Student: The target is a ricin B lectin domain-containing protein from Agaricomycetes: MSQIQTGRYNIVNVKQRTVATLADPNDGTPLSADTSNFVDTAKWNVTRLGNGKYQLQNVGSANYANVVSRPPVGSTVEGRNAPTQWVIQETRVRGQYTIATTDSRLFWGLIDEETGTSVELAGSATDQRNWWIFTPTR

The starting minibinder is: QKKLKNFSPYSRRRSPKAVERLLEKYIKGGPTEEQVEKASRLYRESGMTLYEFHQFIKNFYASQ

Computed backbone of the complex, before any changes:
Amino acid sequence: MSQIQTGRYNIVNVKQRTVATLADPNDGTPLSADTSNFVDTAKWNVTRLGNGKYQLQNVGSANYANVVSRPPVGSTVEGRNAPTQWVIQETRVRGQYTIATTDSRLFWGLIDEETGTSVELAGSATDQRNWWIFTPTR
Amino acid sequence: QKKLKNFSPYSRRRSPKAVERLLEKYIKGGPTEEQVEKASRLYRESGMTLYEFHQFIKNFYASQ
């Protein structure tokens, strides 16, 4: 199992091939899918913490990927001023990862490839719509 | 701290399906094609941030 190193990445959905973006710095803006990976809103500073969990901070806004407390399935991942922690684990496929809530029960996913589709928490760890590639970027 | 140097609302295009999904949260029975087109055009043309667009849609339809 390979651990994601602290660094700057695009976060690419395995199934949909779109990237996770955060379009503006407002507290509560949903993360959404887009095709443009060269802009700062599609870039993430990913920090591996001492406990092995992660914070994901958007380069464009400096806001963190976060969710409401005790989120149900279908909850939108949002940009927030305050960080939260995520569990990032390699799937059975080398180089492909889930991004999960700290209880490891709910996973970032994209239901389709459409530009603007919100990143939402899903219940399946084995659905490739909930798998991501971390591609280093500048 | 300014966060605007590299901030760009670089895409004003949202697919009709993504707009439909947003409207489905607030319109019982789902949106019409006309509602989807009007909302898409609003976002594209208004200068709203994505946050503001979502809040506008929520507030507009939550008052039905």
């Amino acid at each position: 199992m390979s651990q994601i190193q602290t660094g700057r990445y695009n976060i690419v959905n395995v199934k949909q091939r779109t990237v996770a973006t955060l379009a503006d710095p407002n507290d509560g803006t949903p993360l959404s899918a887009d095709t443009s990976n060269f802009v700062d809103t599609a870039k993430w500073n990913v920090t591996r913490l001492g406990n092995g969990k992660y914070q994901l901070q958007n380069v464009g806004s400096a806001n963190y990927a976060n969710v409401v407390s005790r989120p149900p399935v279908g909850s939108t991942v949002e940009g927030r001023n305050a960080p939260t922690q995520w569990v990032i684990q390699e799937t059975r496929v080398r180089g492909q990862y889930t991004i999960a809530t700290t209880d490891s029960r709910l996973f970032w996913g994209l239901i389709d490839e459409e530009t603007g589709t919100s990143v939402e928490l899903a219940g399946s760890a084995t659905d490739q719509r909930n798998w991501w590639i971390f591609t280093p970027t500048r | 701290q300014k966060k605007l140097k590299n901030f760009s609302p670089y895409s004003r295009r949202r697919s009709p399906k993504a707009v439909e999904r947003l409207l489905e949260k607030y319109i019982k029975g789902g949106p019409t094609e006309e509602q989807v087109e009007k909302a898409s055009r609003l976002y594209r043309e208004s200068g709203m941030t994505l946050y503001e667009f979502h809040q506008f849609i929520k507030n507009f339809y939550a008052s039905q």

Tutor: Every structure and binding outcome here is a computational prediction, not a measurement.

Student: Binder K3 hydrogen-bonds to target S61, S8 grazes T41, T49 touches D24 and hydrogen-bonds to N26, and Y51 lies against N26, G28 and T29. Are K3->Y, S8->Q, T49->E and Y51->N likely to strengthen binding?

Tutor: No, they probably weaken it greatly. No reliable pose emerges. E49 may be repelled by the target's acidic D24, though any of the four could contribute.

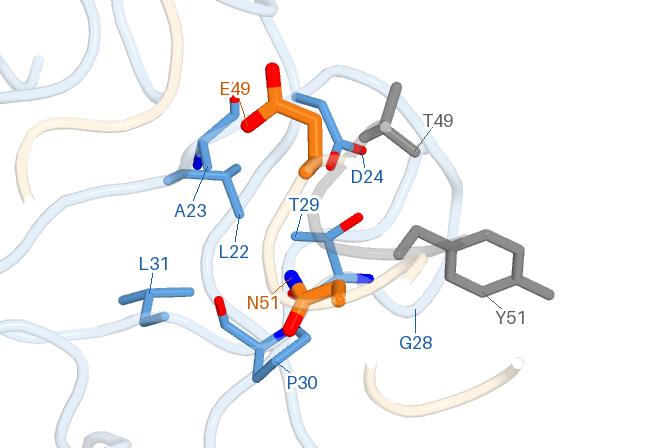
Y51->N and T49->E near target D24 and T29, with old side chains gray, new ones orange and target residues blue. These views use one predicted model apiece and draw its polar contacts as dashes; the text goes by what most predictions agree on, which may be fewer bonds.

Student: Binder Y10 touches target S36, R13 grazes T115, and L50 rests on A23, T29 and P30. The backbones of L50 and Y51 hydrogen-bond to D24. Summarise the consequence of Y10->L, R13->K, L50->P and Y51->F.

Tutor: Sharply reduced predicted binding, with no settled pose. Proline lacks a backbone NH, so P50 is a plausible culprit for losing a bond to D24.

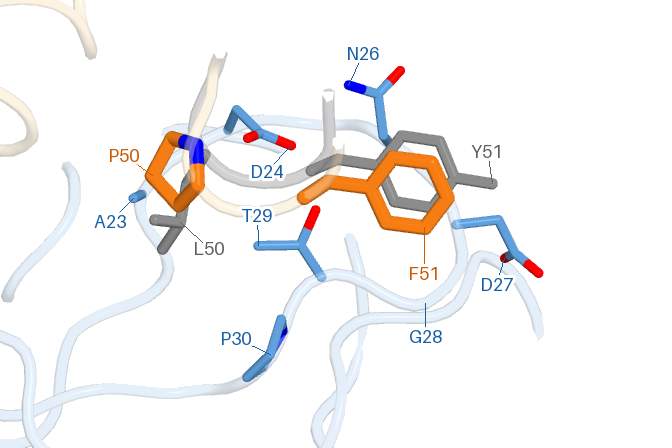
Y51->F and L50->P near target D24, T29 and P30.

Student: How does a mutant with K3->N, N6->Y, S11->K and A18->H stack up against the parent sequence? Binder K3 bonds to target S61, N6 has no stable partner, S11 brushes D34, and A18 sits on G116.

Tutor: Far behind in predicted binding, and its placement is uncertain. Histidine may be too large for alanine's close approach to G116.

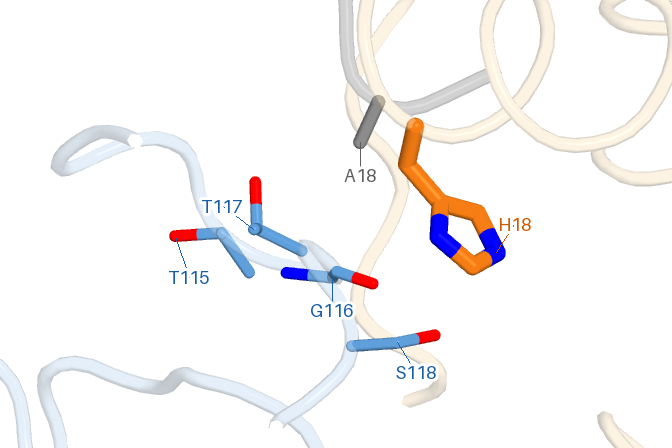
A18->H beside target T115 and G116.

Student: Binder R13 only grazes target T115, while R21 lies on I111 and forms a salt bridge with D112. Is R13->M with R21->K an upgrade?

Tutor: No, a large predicted downgrade, without a dependable pose. Lysine keeps the positive charge and R13 touches little, so the contacts don't readily explain it.

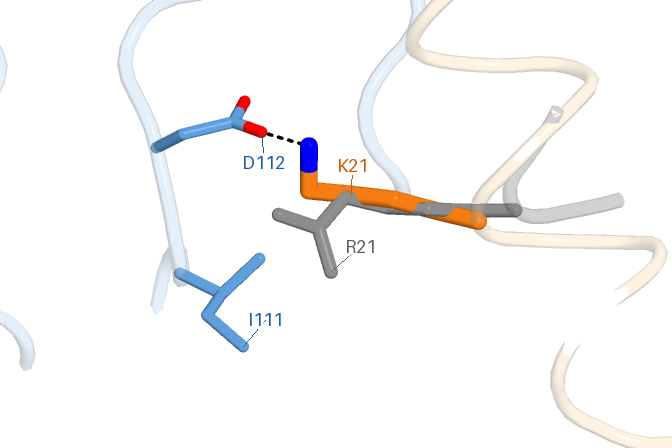
R21->K beside target I111 and D112.

Student: Binder F7 covers target A23, D24, P25 and T41, S8 grazes T41, Y10 touches S36, and S15 hydrogen-bonds to E114 and T115. True or false: F7->I, S8->L, Y10->T and S15->N would outperform the parent sequence.

Tutor: False, the mutant is expected to underperform badly, and no clear pose forms. Removing two aromatic rings and altering serine's close fit could each be costly.

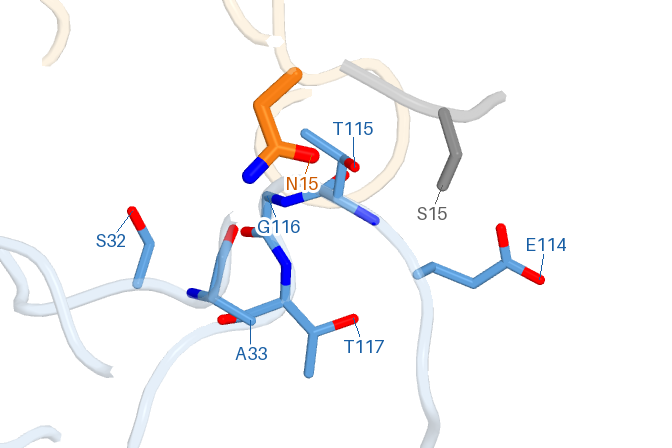
S15->N near target E114 and T115.

Student: Assess whether F7->I with Y51->R damages binding. These binder rings lie along the target's A23 to T29 stretch.

Tutor: It does; predicted binding suffers severely, leaving no trustworthy pose. This stretch may prefer broad rings to branched or flexible side chains.

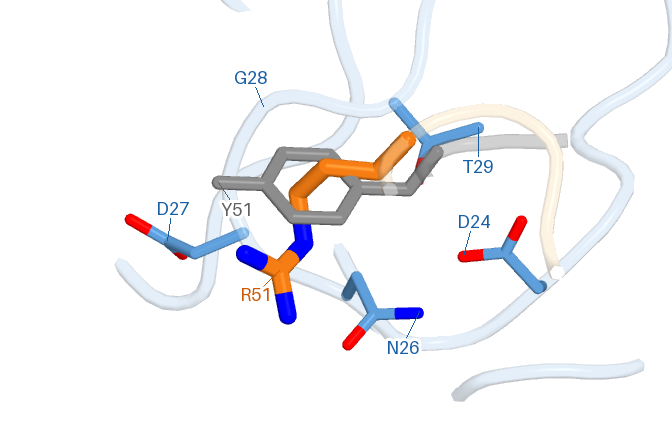
Y51->R near target N26, G28 and T29.

Student: Binder R13 brushes target T115, and R14 rests on G116 and hydrogen-bonds to its backbone. Are R13->S and R14->M likely to strengthen binding?

Tutor: Yes, likely by a lot, and this becomes the parent sequence. S13 still brushes T115, M14 rests on G116 without the hydrogen bond, and binder Y10 leaves S36. The contacts don't explain the gain, though shedding two neighboring positive charges may help the loop settle.

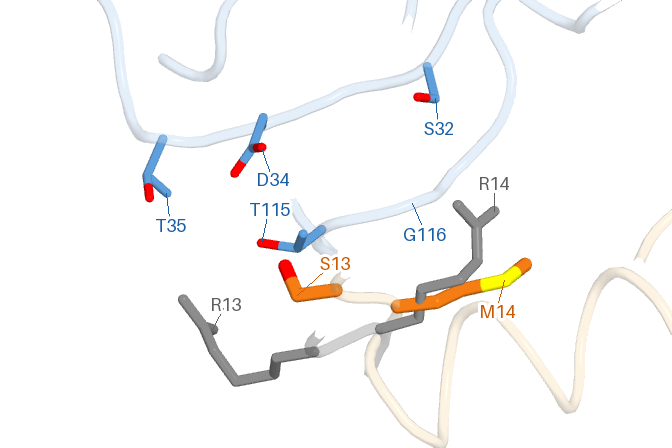
R14->M and R13->S near target T115 and G116.

Student: Binder S11 now touches target A23 and hydrogen-bonds to D34, while R21 still meets I111 and D112. Summarise the effect of S11->D with R21->K.

Tutor: Reduced predicted binding. K21 keeps both contacts and adds a hydrogen bond to T117, but D11 only skims D34 and V39. Repulsion between the two aspartates is a plausible cause, though lysine may share the blame.

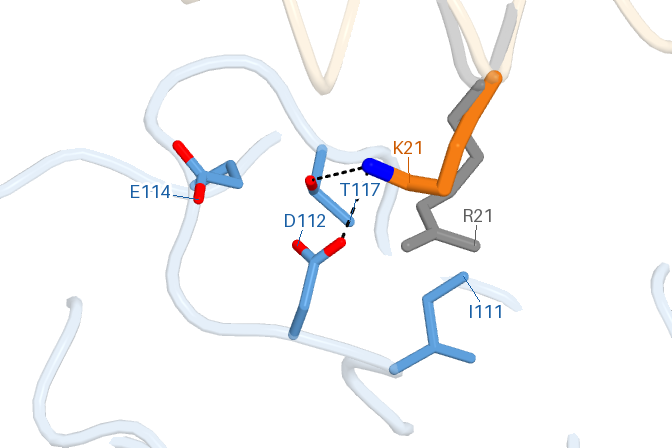
R21->K with target I111, D112 and T117.

Student: Binder I27 has no regular partner, and L50 packs against target A23 and T29. Where do I27->L and L50->W stand against the parent sequence?

Tutor: Far behind, by prediction, with no convincing pose. Tryptophan may overfill the space at position 50, although L27 could also disturb the binder's fold.

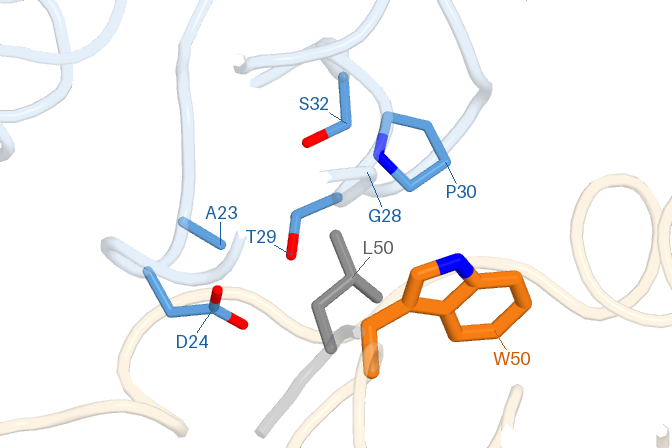
L50->W near target A23, T29 and P30.

Student: Are M14->I, S15->N, K17->L and T49->Q an upgrade? In the binder, M14 touches target G116, S15 bonds to E114 and T115, K17 leans on E114, and T49 meets D24 and N26.

Tutor: No, a steep predicted downgrade, and the binder docks differently. I14 touches V73, N15 touches P72 and bonds to V73 and S75, L17 has no lasting contact, and Q49 grazes G123 and S124. The new bonds apparently cannot replace the hold on E114 to G116.

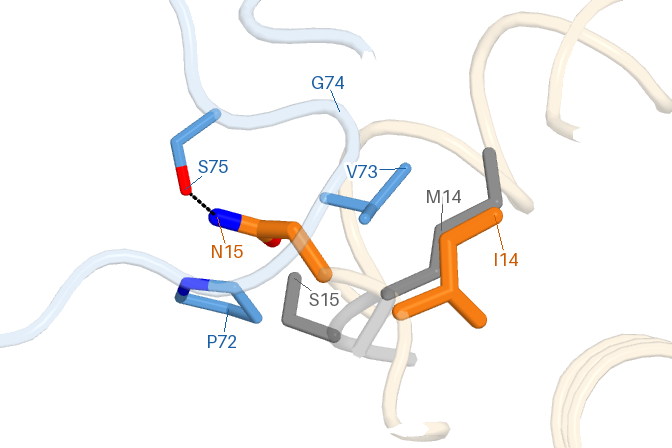
S15->N and M14->I near target V73 and S75, with the old binder laid onto the new pose.

Student: Binder N6 touches target D40, M14 and A18 flank G116, and K25 forms a salt bridge with E120. True or false: N6->E, M14->A, A18->S and K25->M would beat the parent sequence.

Tutor: False, they are predicted to fall far short, with the pose unresolved. M25 cannot form the salt bridge, E6 brings an acid near D40, and A14 offers less surface, so several causes are possible.

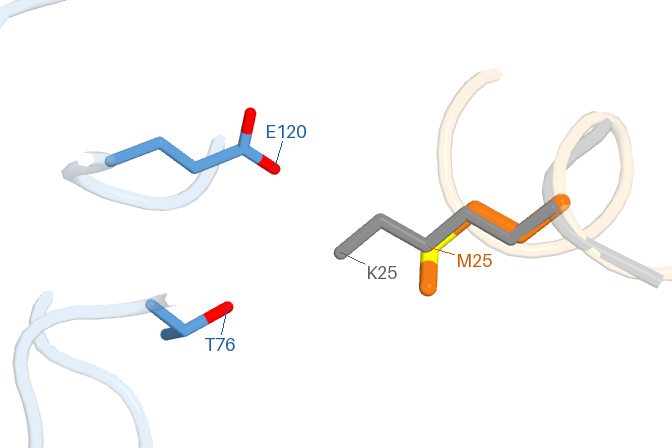
K25->M near target T76 and E120.

Student: Binder T49 touches target D24 and bonds to N26, while Y51 covers N26, G28 and T29. Do T49->F and Y51->F damage binding?

Tutor: They don't; predicted binding is stable, and the parent sequence stays. F49 still touches D24 but loses the N26 bond, and F51 keeps all of tyrosine's contacts. That bond and tyrosine's hydroxyl both seem dispensable.

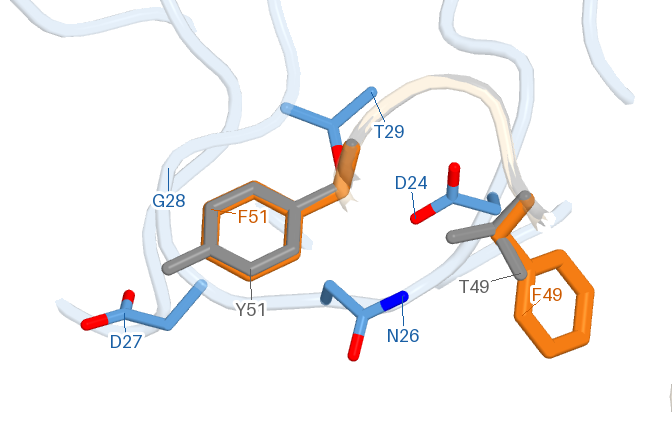
Y51->F and T49->F near target D24, N26 and T29.

Student: Binder S11 meets target A23 and D34, L50 meets A23, D24 and T29, and E33 and F60 have no steady partners. Are S11->A, E33->P, L50->H and F60->Y likely to strengthen binding?

Tutor: Yes, likely, and all four enter the parent sequence. A11 packs against T41, H50 preserves leucine's contacts, and P33 and Y60 remain off the interface. Binder L4 now reaches P25, and F7 reaches S61. The binder may sit more snugly, but no single change can be credited.

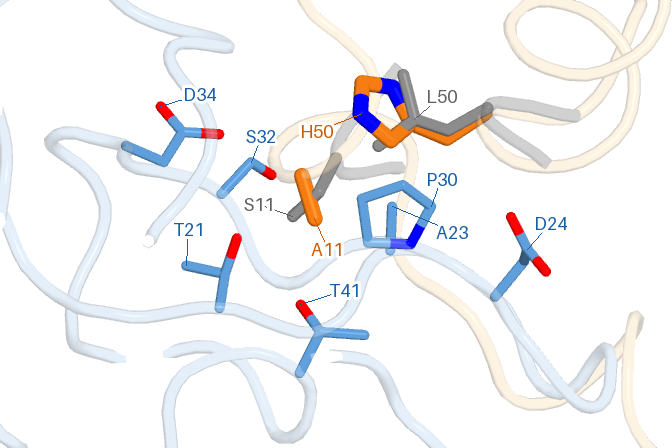
L50->H and S11->A near target A23, D24 and T41.

Student: Binder M14 rests on target G116, and K25 now bonds to T76 as well as pairing with E120. Summarise the consequence of M14->R with K25->F.

Tutor: Greatly reduced predicted binding, with no firm pose. Phenylalanine can make neither of lysine's polar contacts, and restoring R14 may undo part of the earlier gain.

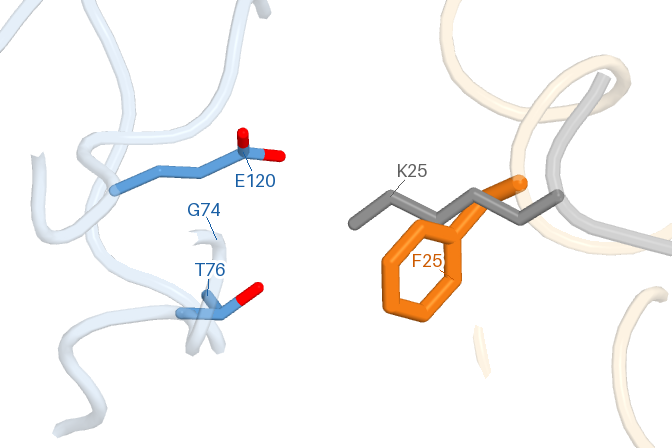
K25->F near target T76 and E120.

Student: How do K3->Q, F7->L, S15->M and R21->L stack up? Binder K3 skims target S61, F7 spans D24, P25, T41, G60 and S61, S15 bonds to E114 and T115, and R21 meets I111 and D112.

Tutor: Far behind the parent sequence in the predictions, and without a credible pose. Losing a ring, a hydroxyl and a charge probably weakens several anchors at once.

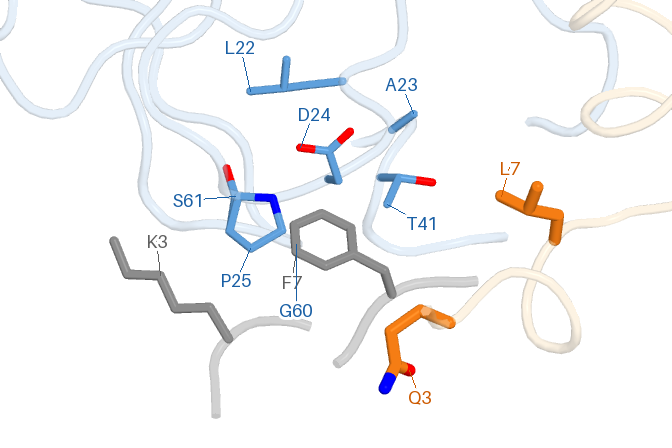
F7->L and K3->Q near target P25, T41 and S61.

Student: Binder A18 sits on target G116, and K25 holds T76 and E120. Is A18->M with K25->L an upgrade?

Tutor: No, a major predicted downgrade, with no assured placement. Methionine may crowd G116, while leucine gives up the charge facing E120.

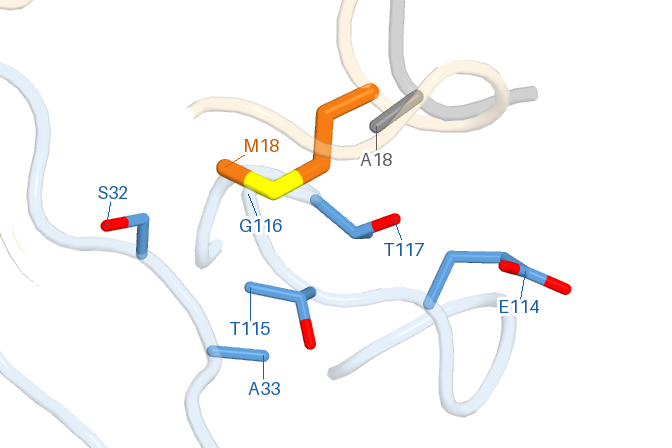
A18->M beside target G116 and T117.

Student: Binder K3 skims target S61, F7 covers the patch around P25, Y10 grazes D34 and V39, and K17 touches E114. True or false: K3->R, F7->Y, Y10->F and K17->R would outperform the parent sequence.

Tutor: False, the two are expected to tie, so the parent sequence is kept. R3 and Y7 make no steady contact, but F10 moves onto D24 and P25, apparently standing in for F7. R17 still touches E114. Binder L4 leaves P25, and K25 loses its T76 bond.

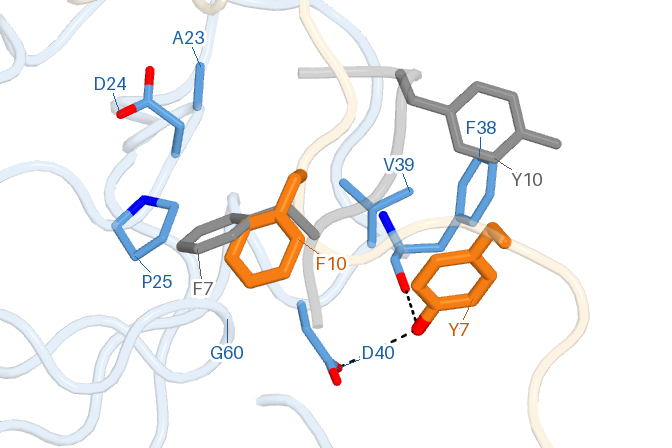
F7->Y and Y10->F near target D24 and P25, with the old binder laid onto the new pose.

Student: Assess whether K25->R with Y51->K damages binding. Binder K25 meets target T76 and E120, and Y51 covers N26, G28 and T29.

Tutor: It does; predicted binding suffers. R25 keeps the salt bridge and bonds to G74's backbone instead of T76. K51 keeps tyrosine's contacts and adds a bond to D27's backbone. However, binder L4 slips off P25 and F7 off G60, so poorer packing may outweigh the extra bond.

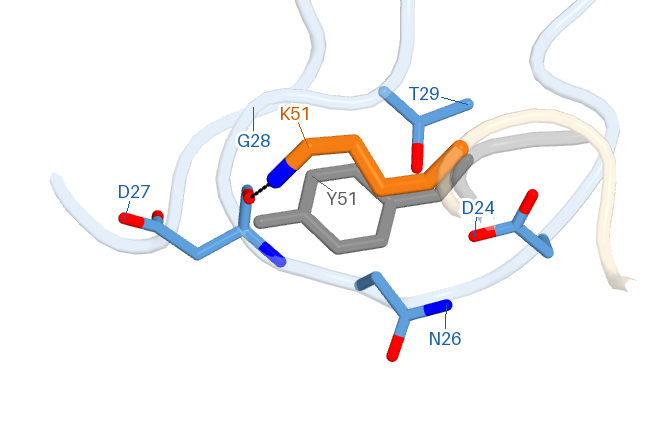
Y51->K near target N26, D27 and T29.

Student: Binder K17 touches target E114, R21 meets I111 and D112, T49 touches D24, and H54 rests on P30. Are K17->N, R21->Y, T49->H and H54->S likely to strengthen binding?

Tutor: No, they probably weaken it drastically, and no reliable pose remains. Removing two positive charges from an acidic patch and the ring from P30 could both contribute.

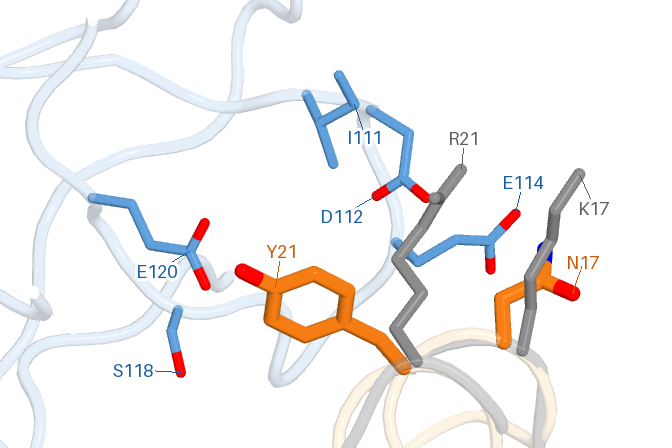
R21->Y and K17->N near target I111, D112 and E114.

Student: Which design comes out best, and what does this target want?

Tutor: The best carries S11->A, R13->S, R14->M, E33->P, L50->H and F60->Y, and is predicted to bind far better than the start, with a confidently modelled interface: QKKLKNFSPYARSMSPKAVERLLEKYIKGGPTPEQVEKASRLYRESGMTHYEFHQFIKNYYASQ

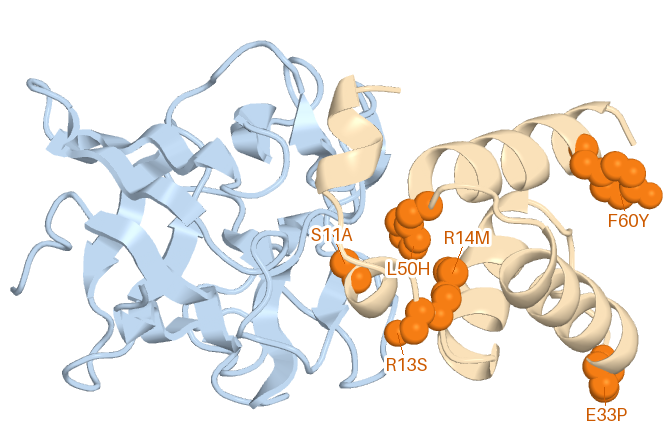
The final complex, with the target pale blue, the binder pale orange and the changed side chains as orange spheres.

Tutor: The predictions favor holding two target regions, though every mutant combines changes, so individual preferences are inferred. Along target A23 to P30, they favor an aromatic ring on P25, supplied by binder F7 or perhaps F10, leucine or histidine at 50, and tyrosine or phenylalanine at 51. The backbones of 50 and 51 bond to D24, and H54 covers P30. Small, uncharged A11 suits nearby T41.

Along target I111 to E120, they favor binder S15 bonding to E114 and T115, M14 and a small A18 against G116, and positive side chains at 17, 21 and 25 facing E114, D112 and E120. Serine at 13 accompanies M14 in the largest gain.

The predictions argue against acids near target D24 or D34, proline or tryptophan at binder position 50, bulk at 15 or 18, non-aromatic residues at 7 or 51, and uncharged residues at 21 or 25.